# A minibinder against a Rikenellaceae phosphopantetheinyl transferase

The binder covers a surface of helices, loops and strand residues where charged side chains lie among aromatic ones. This surface belongs to the target, the phosphopantetheinyl transferase component of a Rikenellaceae siderophore synthetase.

Target sequence: MTKGLFIEPPMTEAEAAARVTPGERAAAQEFLRERRRREFLTWRAVVRRELGDDVQIAYDEAGAPVIRGREVHIGVSHCPGRVAVCISDAPCAVDIEPESRDFSRAASRYMSPAERALSDDPLLPAAVWCAKETLYKYAGRPGLDMLYDLHVEAVDFEAGVVVGRIADGEPLRLSLKRADGFIVVYIL

Starting binder, 65 residues: MKKKFSKKYRKKFKKLLLLLKAKGLPDPDFFPYLDPNDPSSFHYMVLKYIIKFPDLFDDLEDLFR

In silico complex, binder last:
Amino acid sequence: MTKGLFIEPPMTEAEAAARVTPGERAAAQEFLRERRRREFLTWRAVVRRELGDDVQIAYDEAGAPVIRGREVHIGVSHCPGRVAVCISDAPCAVDIEPESRDFSRAASRYMSPAERALSDDPLLPAAVWCAKETLYKYAGRPGLDMLYDLHVEAVDFEAGVVVGRIADGEPLRLSLKRADGFIVVYIL
Amino acid sequence: MKKKFSKKYRKKFKKLLLLLKAKGLPDPDFFPYLDPNDPSSFHYMVLKYIIKFPDLFDDLEDLFR
């Protein structure tokens, strides 16, 4: 059973071709932008490299990617320059962002005052965004409000740990990783 | 449970789609777990666009209201 976090630059369409179906290549062509086509194909190619070429990738009722007919979970995220995939036999989620992205204009719409005070690190808004994206995907249901339903209670950049919570649930331990100008938050 | 602004958010969703098309940007089908008739889902979708495309902040601000 493969379990892991895979963070990679987007493949070219040619590189991904050996690992995707003709239907996936056709679906990719419906995207207007090359970068979006490469992101679409890359994460599917990564999943098949790790789980086998005959793996059936589908979407659940909420629109999240799932592996049909197997007890394995995947999470997907991408940003300019990177695709992130997590794979586990238990629920998992991941979010990746470039450190250079400016979250300040949106911060008051997803960070509470308590969350803004958690750290002096200038990457705090990026870390909180990635954490809330990860929590949202992990919860697997719609209707969660970024300010009122998703909570970040601690960020420890040195230890690479975030403590988060969904609604009134139990605290969740998330991992935080920084590498090559990207920040990644995940539950694996 | 659900917010009761479905007709209002349908109009806002159409405005979002027209803006994205006018800017040559991808449509919002990238966002799983979203219900465009639910205010929390709609605002989350707008936040993702502002973060990914900060040039759109002034164009998208009206959609938070």
């Amino acid at each position: 059973m493969t379990k892991g976090l895979f963070i990679e630059p987007p493949m070219t369409e040619a590189e991904a071709a050996a690992r995707v179906t003709p239907g996936e290549r056709a679906a990719a062509q419906e995207f207007l932008r090359e970068r979006r086509r490469r992101e679409f194909l890359t994460w599917r190619a990564v999943v098949r490299r790790e789980l086998g070429d005959d793996v059936q990738i589908a979407y659940d009722e909420a629109g999240a990617p799932v592996i049909r007919g197997r007890e394995v979970h995947i999470g997907v995220s991408h940003c300019p320059g990177r695709v992130a995939v997590c794979i586990s036999d238990a629920p998992c989620a991941v979010d990746i962002e470039p450190e250079s992205r400016d979250f300040s204009r949106a911060a008051s719409r997803y960070m509470s005052p308590a969350e803004r005070a958690l750290s002096d690190d200038p990457l705090l808004p990026a870390a909180v965004w990635c954490a809330k994206e990860t929590l949202y995907k992990y919860a697997g249901r719609p209707g969660l409000d970024m300010l009122y339903d998703l909570h970040v209670e601690a960020v420890d950049f040195e230890a690479g740990v975030v403590v988060g919570r969904i609604a009134d649930g139990e605290p969740l331990r998330l991992s935080l990783k920084r590498a090559d100008g990207f920040i990644v938050v995940y539950i694996l | 449970m659900k917010k009761k602004f479905s007709k209002k958010y349908r109009k806002k969703f159409k405005k979002l789609l027209l803006l994205l098309k006018a800017k040559g940007l991808p449509d919002p089908d990238f966002f799983p777990y979203l219900d465009p008739n639910d205010p929390s889902s709609f605002h989350y979708m707008v936040l993702k666009y502002i973060i990914k495309f900060p040039d759109l902040f002034d164009d998208l601000e009206d959609l938070f209201r």

All structures and outcomes here are computed, not measured. Each candidate makes swaps in the baseline, the best design so far. Residues belong to the binder unless marked as the target's.

## The central loop and the helices that follow it

As a variant of the baseline, K23P/Y33L/F57M is a weaker predicted binder. In the loop, Y33 lies against target A62, A64, Y136, K137 and G140 to P142, whereas the smaller L33 keeps only target A62. M57 still meets target R105 and P23 reaches target E30, but the binder shifts and E61 loses its salt bridge to target R109. Any of the swaps could contribute.

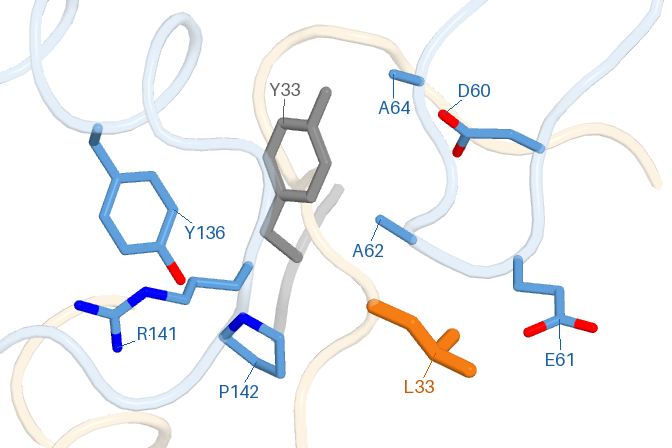
Y33L, with the old side chain gray, the new one orange, and target residues including A62, Y136 and P142 blue. Only one of the repeated predictions is pictured each time, with dashes for its possible hydrogen bonds; the text goes by what most predictions agree on, which may be fewer bonds.

Y33D/L47F/F64A greatly weakens predicted binding, and the binder cannot be placed reliably. The swaps remove rings that cover target Y136 and R109 and enlarge the helix 2 residue beside target W129 and M146, so both lost packing and crowding are plausible.

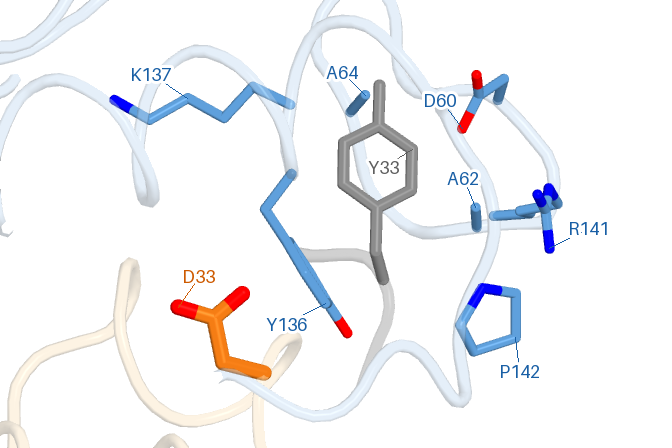
Y33D laid onto the baseline pose, near target A62, Y136 and K137.

The S41G/I50L/F57L mutant should bind less avidly than the baseline. L50 settles against target A106, but L57 in helix 3 lets go of target R105, G41 loses a glancing contact with target P142 and G143, and the pose moves. Glycine may also loosen helix 2.

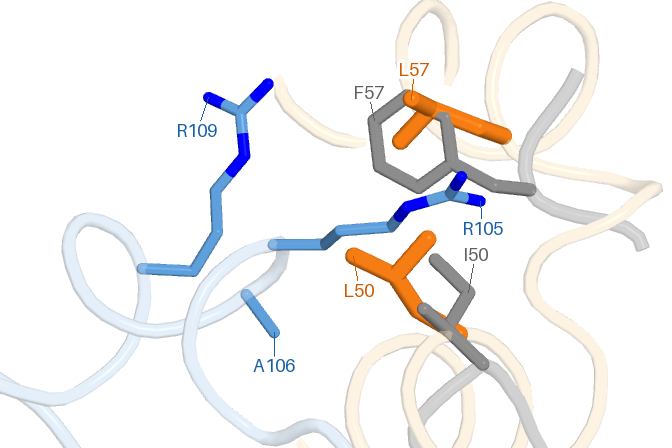
I50L and F57L with target R105, A106 and R109.

P32K/F57Y/F64K is predicted to be unfavorable for binding. In the baseline, P32 rests on target G63 and A64, F57 on target R105 and F64 on target R109. The new pose is uncertain, so repulsion between K64 and that last arginine is only a possibility.

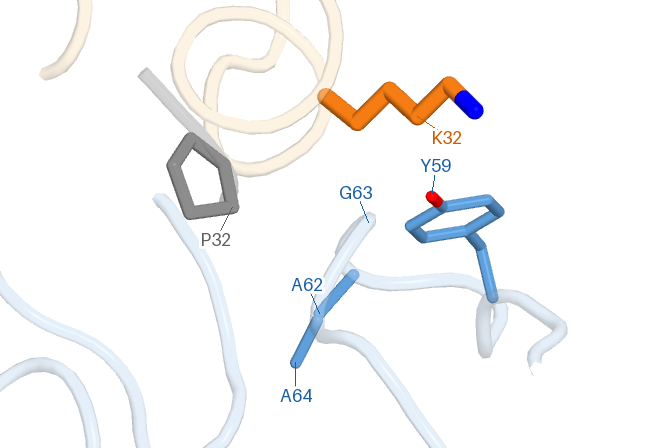
P32K with target Y59, A62, G63 and A64.

In the Y33I/F57Y/F64M variant, modelled binding is about as strong as in the baseline, which stays in place. I33 lacks the tyrosine's backbone hydrogen bonds but still touches target A62, Y136 and R141. Y57 keeps a ring on target R105, while M64 only grazes target R109. An aromatic residue at position 33 appears dispensable in this combination.

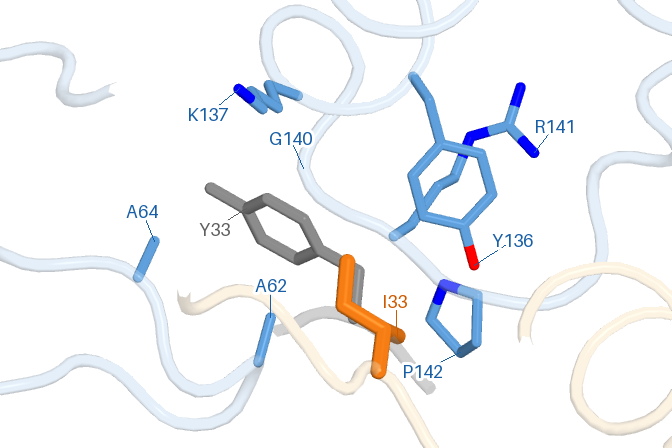
Y33I with target A62, Y136 and R141.

## Helix 2 and its flanking contacts

Y44E/K52R/F57L sharply impairs predicted binding and leaves no dependable pose. Y44 hydrogen-bonds to target E133 amid target W129, Y136 and M146. Glutamate would bring a negative charge up to that acid, a likely penalty, although the accompanying swaps prevent a firm assignment.

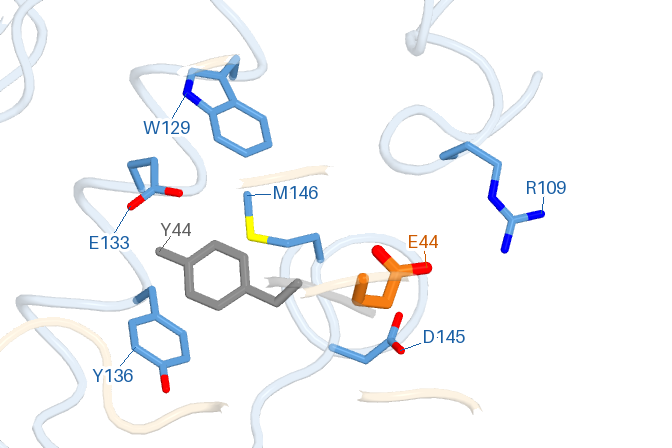
Y44E with target W129, E133, Y136 and M146.

P32R/S41D is a stronger predicted binder and becomes the baseline. Where serine only brushes the target, D41 hydrogen-bonds to the backbone of target G143, a role well suited to a carboxylate. The binder shifts and S40 gains a hydrogen bond to target D145. R32 gives up the proline's packing and finds no stable partner, so the contacts point toward D41, but neither swap is tested alone.

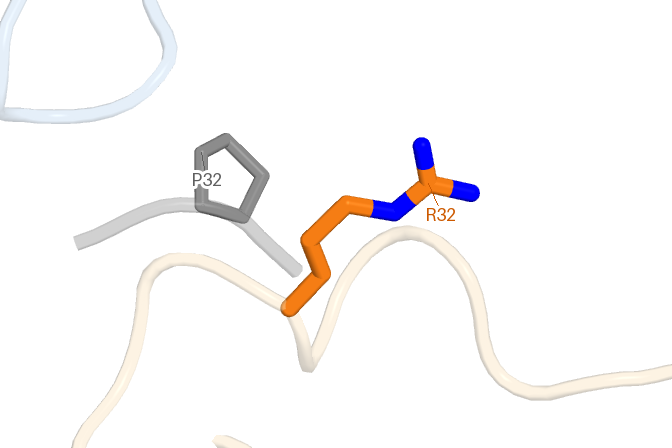
P32R, with the old binder laid onto the new pose and no target residue near enough to draw.

K3R/D29E/F64L has essentially no effect on predicted binding and is not kept. R3 stays clear of the target, E29 preserves the loop's salt bridge to target R36 while touching target F31, and L64 takes over the packing on target R109. These conservative replacements seem to do the same jobs as the originals.

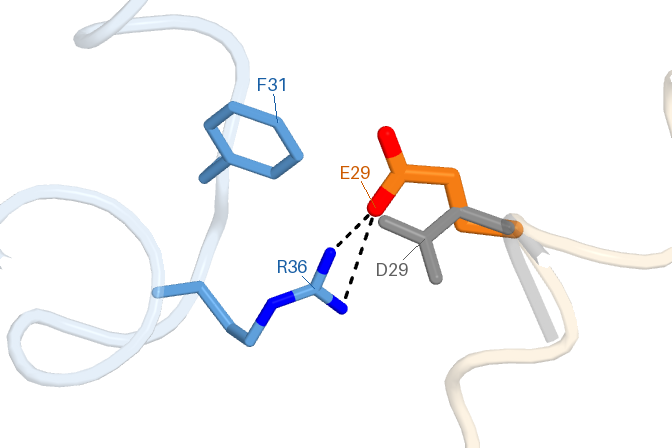
D29E with target F31 and R36.

The K52R mutant should bind much as the baseline does, and lysine stays. K52 hardly reaches target R101, while arginine brings its positive charge close to that residue at no evident cost.

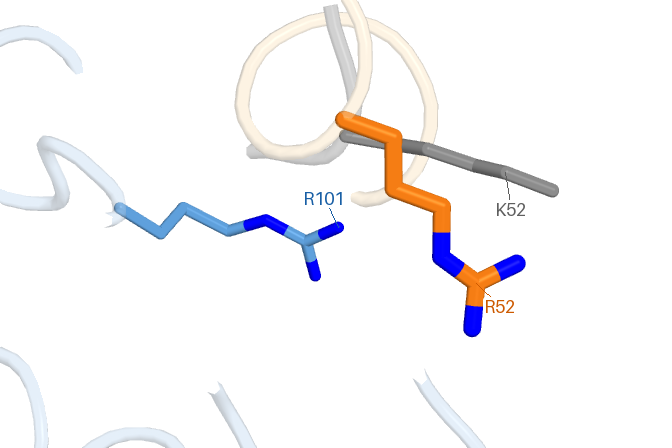
K52R with target R101.

I50V/P54A/F57L is computed to be highly unfavorable for binding, with no trustworthy placement of the binder. In the baseline, I50 skims target A106, P54 skims target D102 and R105, and F57 leans on target R105. Trimming all three may undermine this patch or the binder's own fold. Every candidate containing F57L fares worse, though none isolates it.

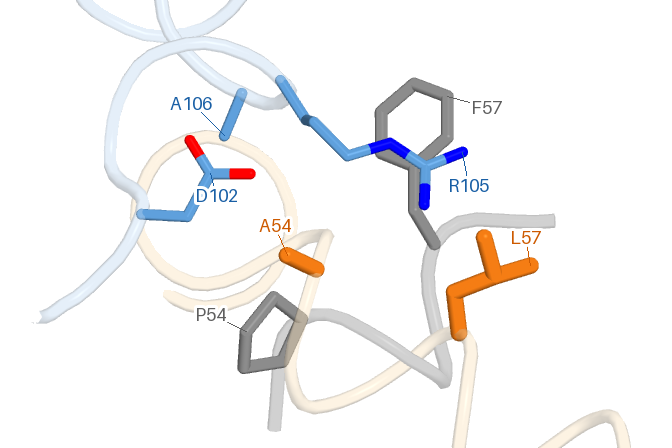
F57L and P54A laid onto the baseline pose, near target D102, R105 and A106.

In the Y44R variant, predicted binding is far stronger, and the swap is carried forward. The hydrogen bond to target E133 becomes a salt bridge, while packing on target Y136 and M146 remains. Arginine probably suits this site because it offers a positive tip on a long stem that can pack, which also fits the poor showing of the candidate with glutamate here. Farther away, D27 gains contact with target F31 and a salt bridge to target R36, and P28 meets target E30.

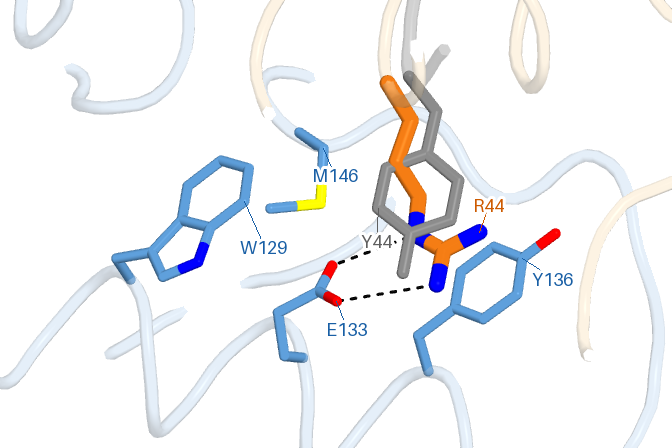
Y44R with target W129, E133, Y136 and M146.

## Helix 3 and the central loop

E61I severely impairs modelled binding. Isoleucine still touches target R109 but cannot replace the glutamate's salt bridge. The pose shifts, and loop contacts with target E30, F31 and G63 disappear, suggesting that this helix 3 charge pair helps orient the whole binder.

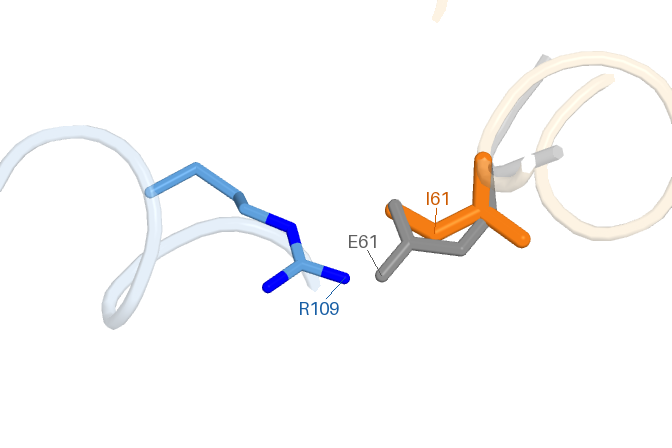
E61I with target R109.

As a variant of the baseline, P36S is expected to be a weaker binder. Neither residue makes lasting contact with the target. Yet R32 leaves target G63, and Y33 loses its backbone hydrogen bond to target A62 and its packing on target A64, while D38 gains contact with target G143. The rigid proline may hold the loop in a useful shape.

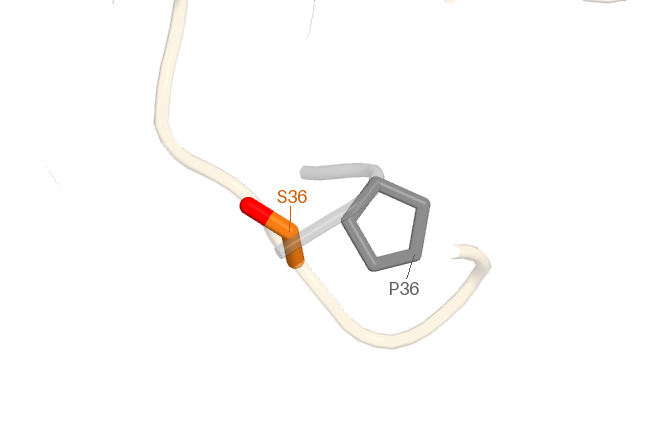
P36S, with no target residue close enough to show.

P28K/R32A weakens predicted binding. K28 keeps the proline's contact with target F31 and trades target E30 for target A27 and F40. R32 lies along target Y59 and G63 in this baseline, whereas alanine scarcely reaches the surface. Either that lost packing or a more flexible loop could explain the result.

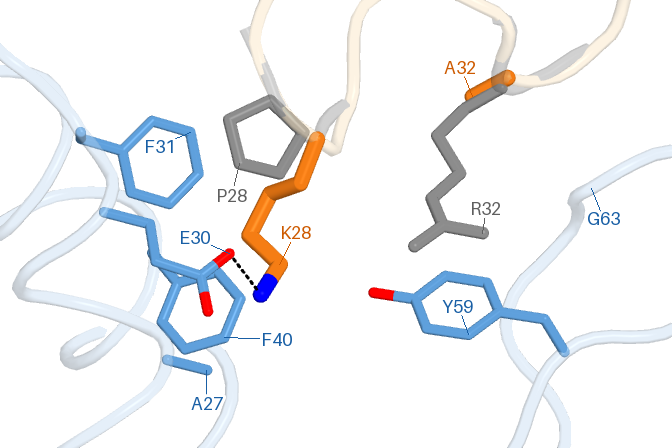
P28K and R32A with target A27, E30, F31, F40, Y59 and G63.

## The face around target W129 and the loop contacts

The D38E/L47I/K52R mutant should bind more avidly, and it becomes the baseline. The longer E38 rests on target G143, which aspartate only grazes. I47 retains the leucine's contacts with target R109, W129 and M146 and adds target Y110. R52 again sits near the like-charged target R101. Since K52R alone is neutral on an earlier baseline, closer packing at position 38 or 47 is the likelier explanation.

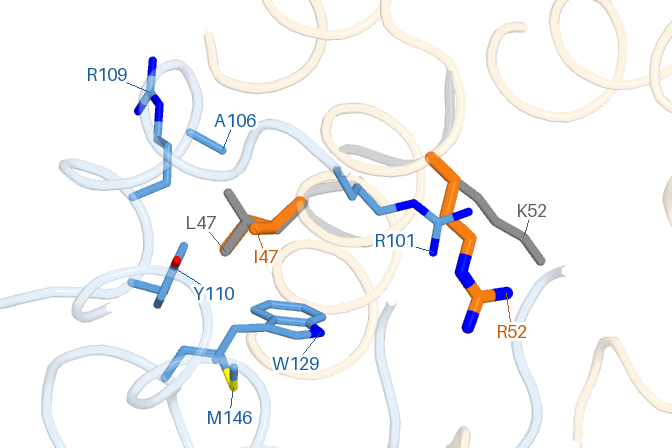
L47I and K52R with target R101, R109, Y110, W129 and M146.

P36S/F64L is predicted to be unfavorable for binding. L64 maintains contact with target R109, and S36 just brushes target P142. R32 gains a hydrogen bond to target Y59, but the loop loses the same contacts with target A62, G63 and A64 as with P36S alone, again implicating the missing proline.

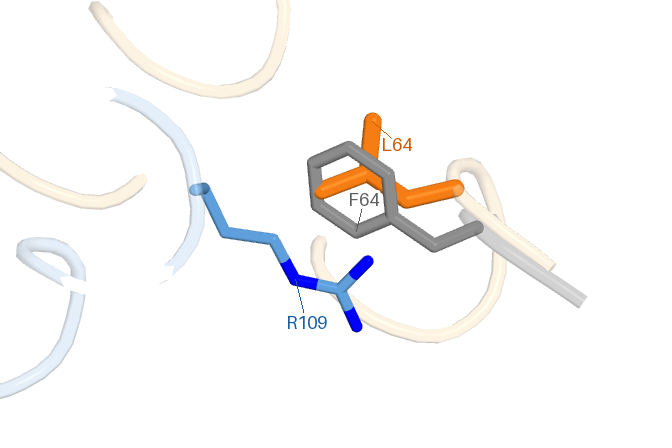
F64L with target R109.

In the D29E/F31Q variant, computed binding is weaker than in the baseline. E29 keeps the salt bridge to target R36 but no longer lies against target F31. Elsewhere, Y33 loses its backbone bond to target A62, and D35 leaves target P142. Binder position 31 has no persistent target contact before or after. Because an earlier candidate tolerates D29E, the binder's F31 may be supporting the loop from within.

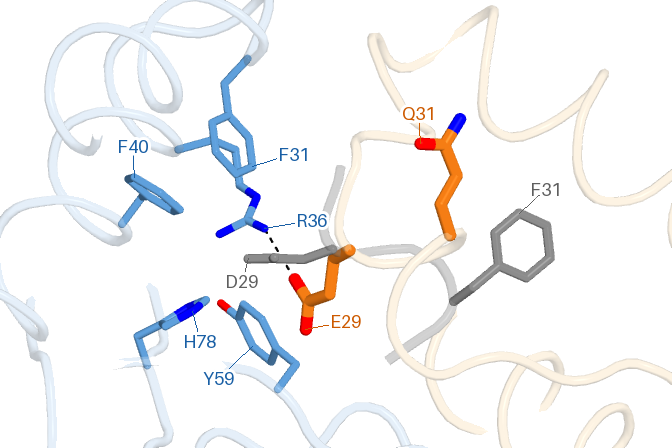
D29E and F31Q with target F31, R36, F40, Y59 and H78.

K48M greatly impairs predicted binding. Methionine lies on target W129 as lysine does, so local contacts do not explain the drop. P54 gains a backbone hydrogen bond to target R105, but A22 loses one to target R33, and D27 parts from target F31 and R36. The positive charge may matter, since K48 pairs with target E133 in the starting design, although that bridge is absent from this baseline.

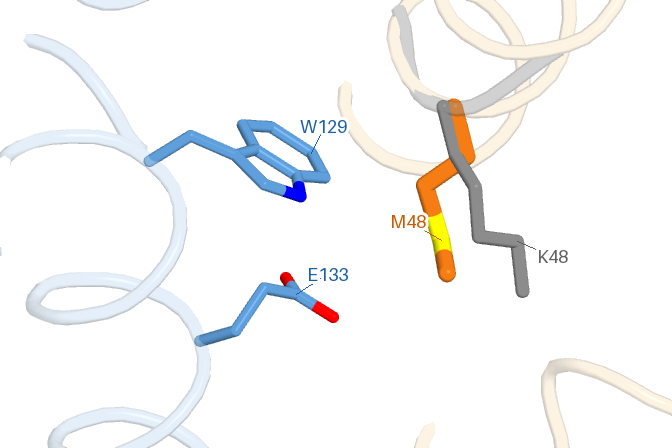
K48M with target W129 and E133.

## The whole interface

The best design is P32R/D38E/S41D/Y44R/L47I/K52R. It is predicted to bind far better than the start, with a confidently modelled interface.

Final sequence: MKKKFSKKYRKKFKKLLLLLKAKGLPDPDFFRYLDPNEPSDFHRMVIKYIIRFPDLFDDLEDLFR

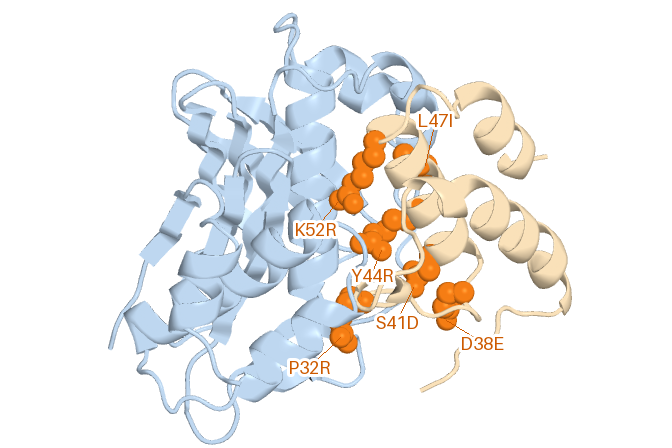
The final complex, with the target pale blue, the binder pale orange and side chains that differ from the start as orange spheres.

The predictions favor a helix 2 that combines charge pairing with nonpolar packing. The clearest preference is for arginine at position 44, opposite target E133, with lysine retained at 48. Branched hydrophobic residues at 47 and 51 cover the patch around target W129, and acids at 38 and 41 meet target G143, though those acids are tested only alongside other swaps.

In helix 3, the favored design has glutamate at 61 for target R109, an aromatic ring at 57 against target R105, and a sizeable hydrophobic residue at 64. Its loop offers acids at 27 and 29 to target R36, packs R32 on target Y59 and a bulky residue at 33 on target Y136, and keeps P36.

The predictions argue against replacing K48 or E61 with nonpolar residues, or P36 with serine. Less directly, they disfavor an acid at 33 or 44, leucine at 57, and the loss of P28 or the binder's F31, which may help shape the loop.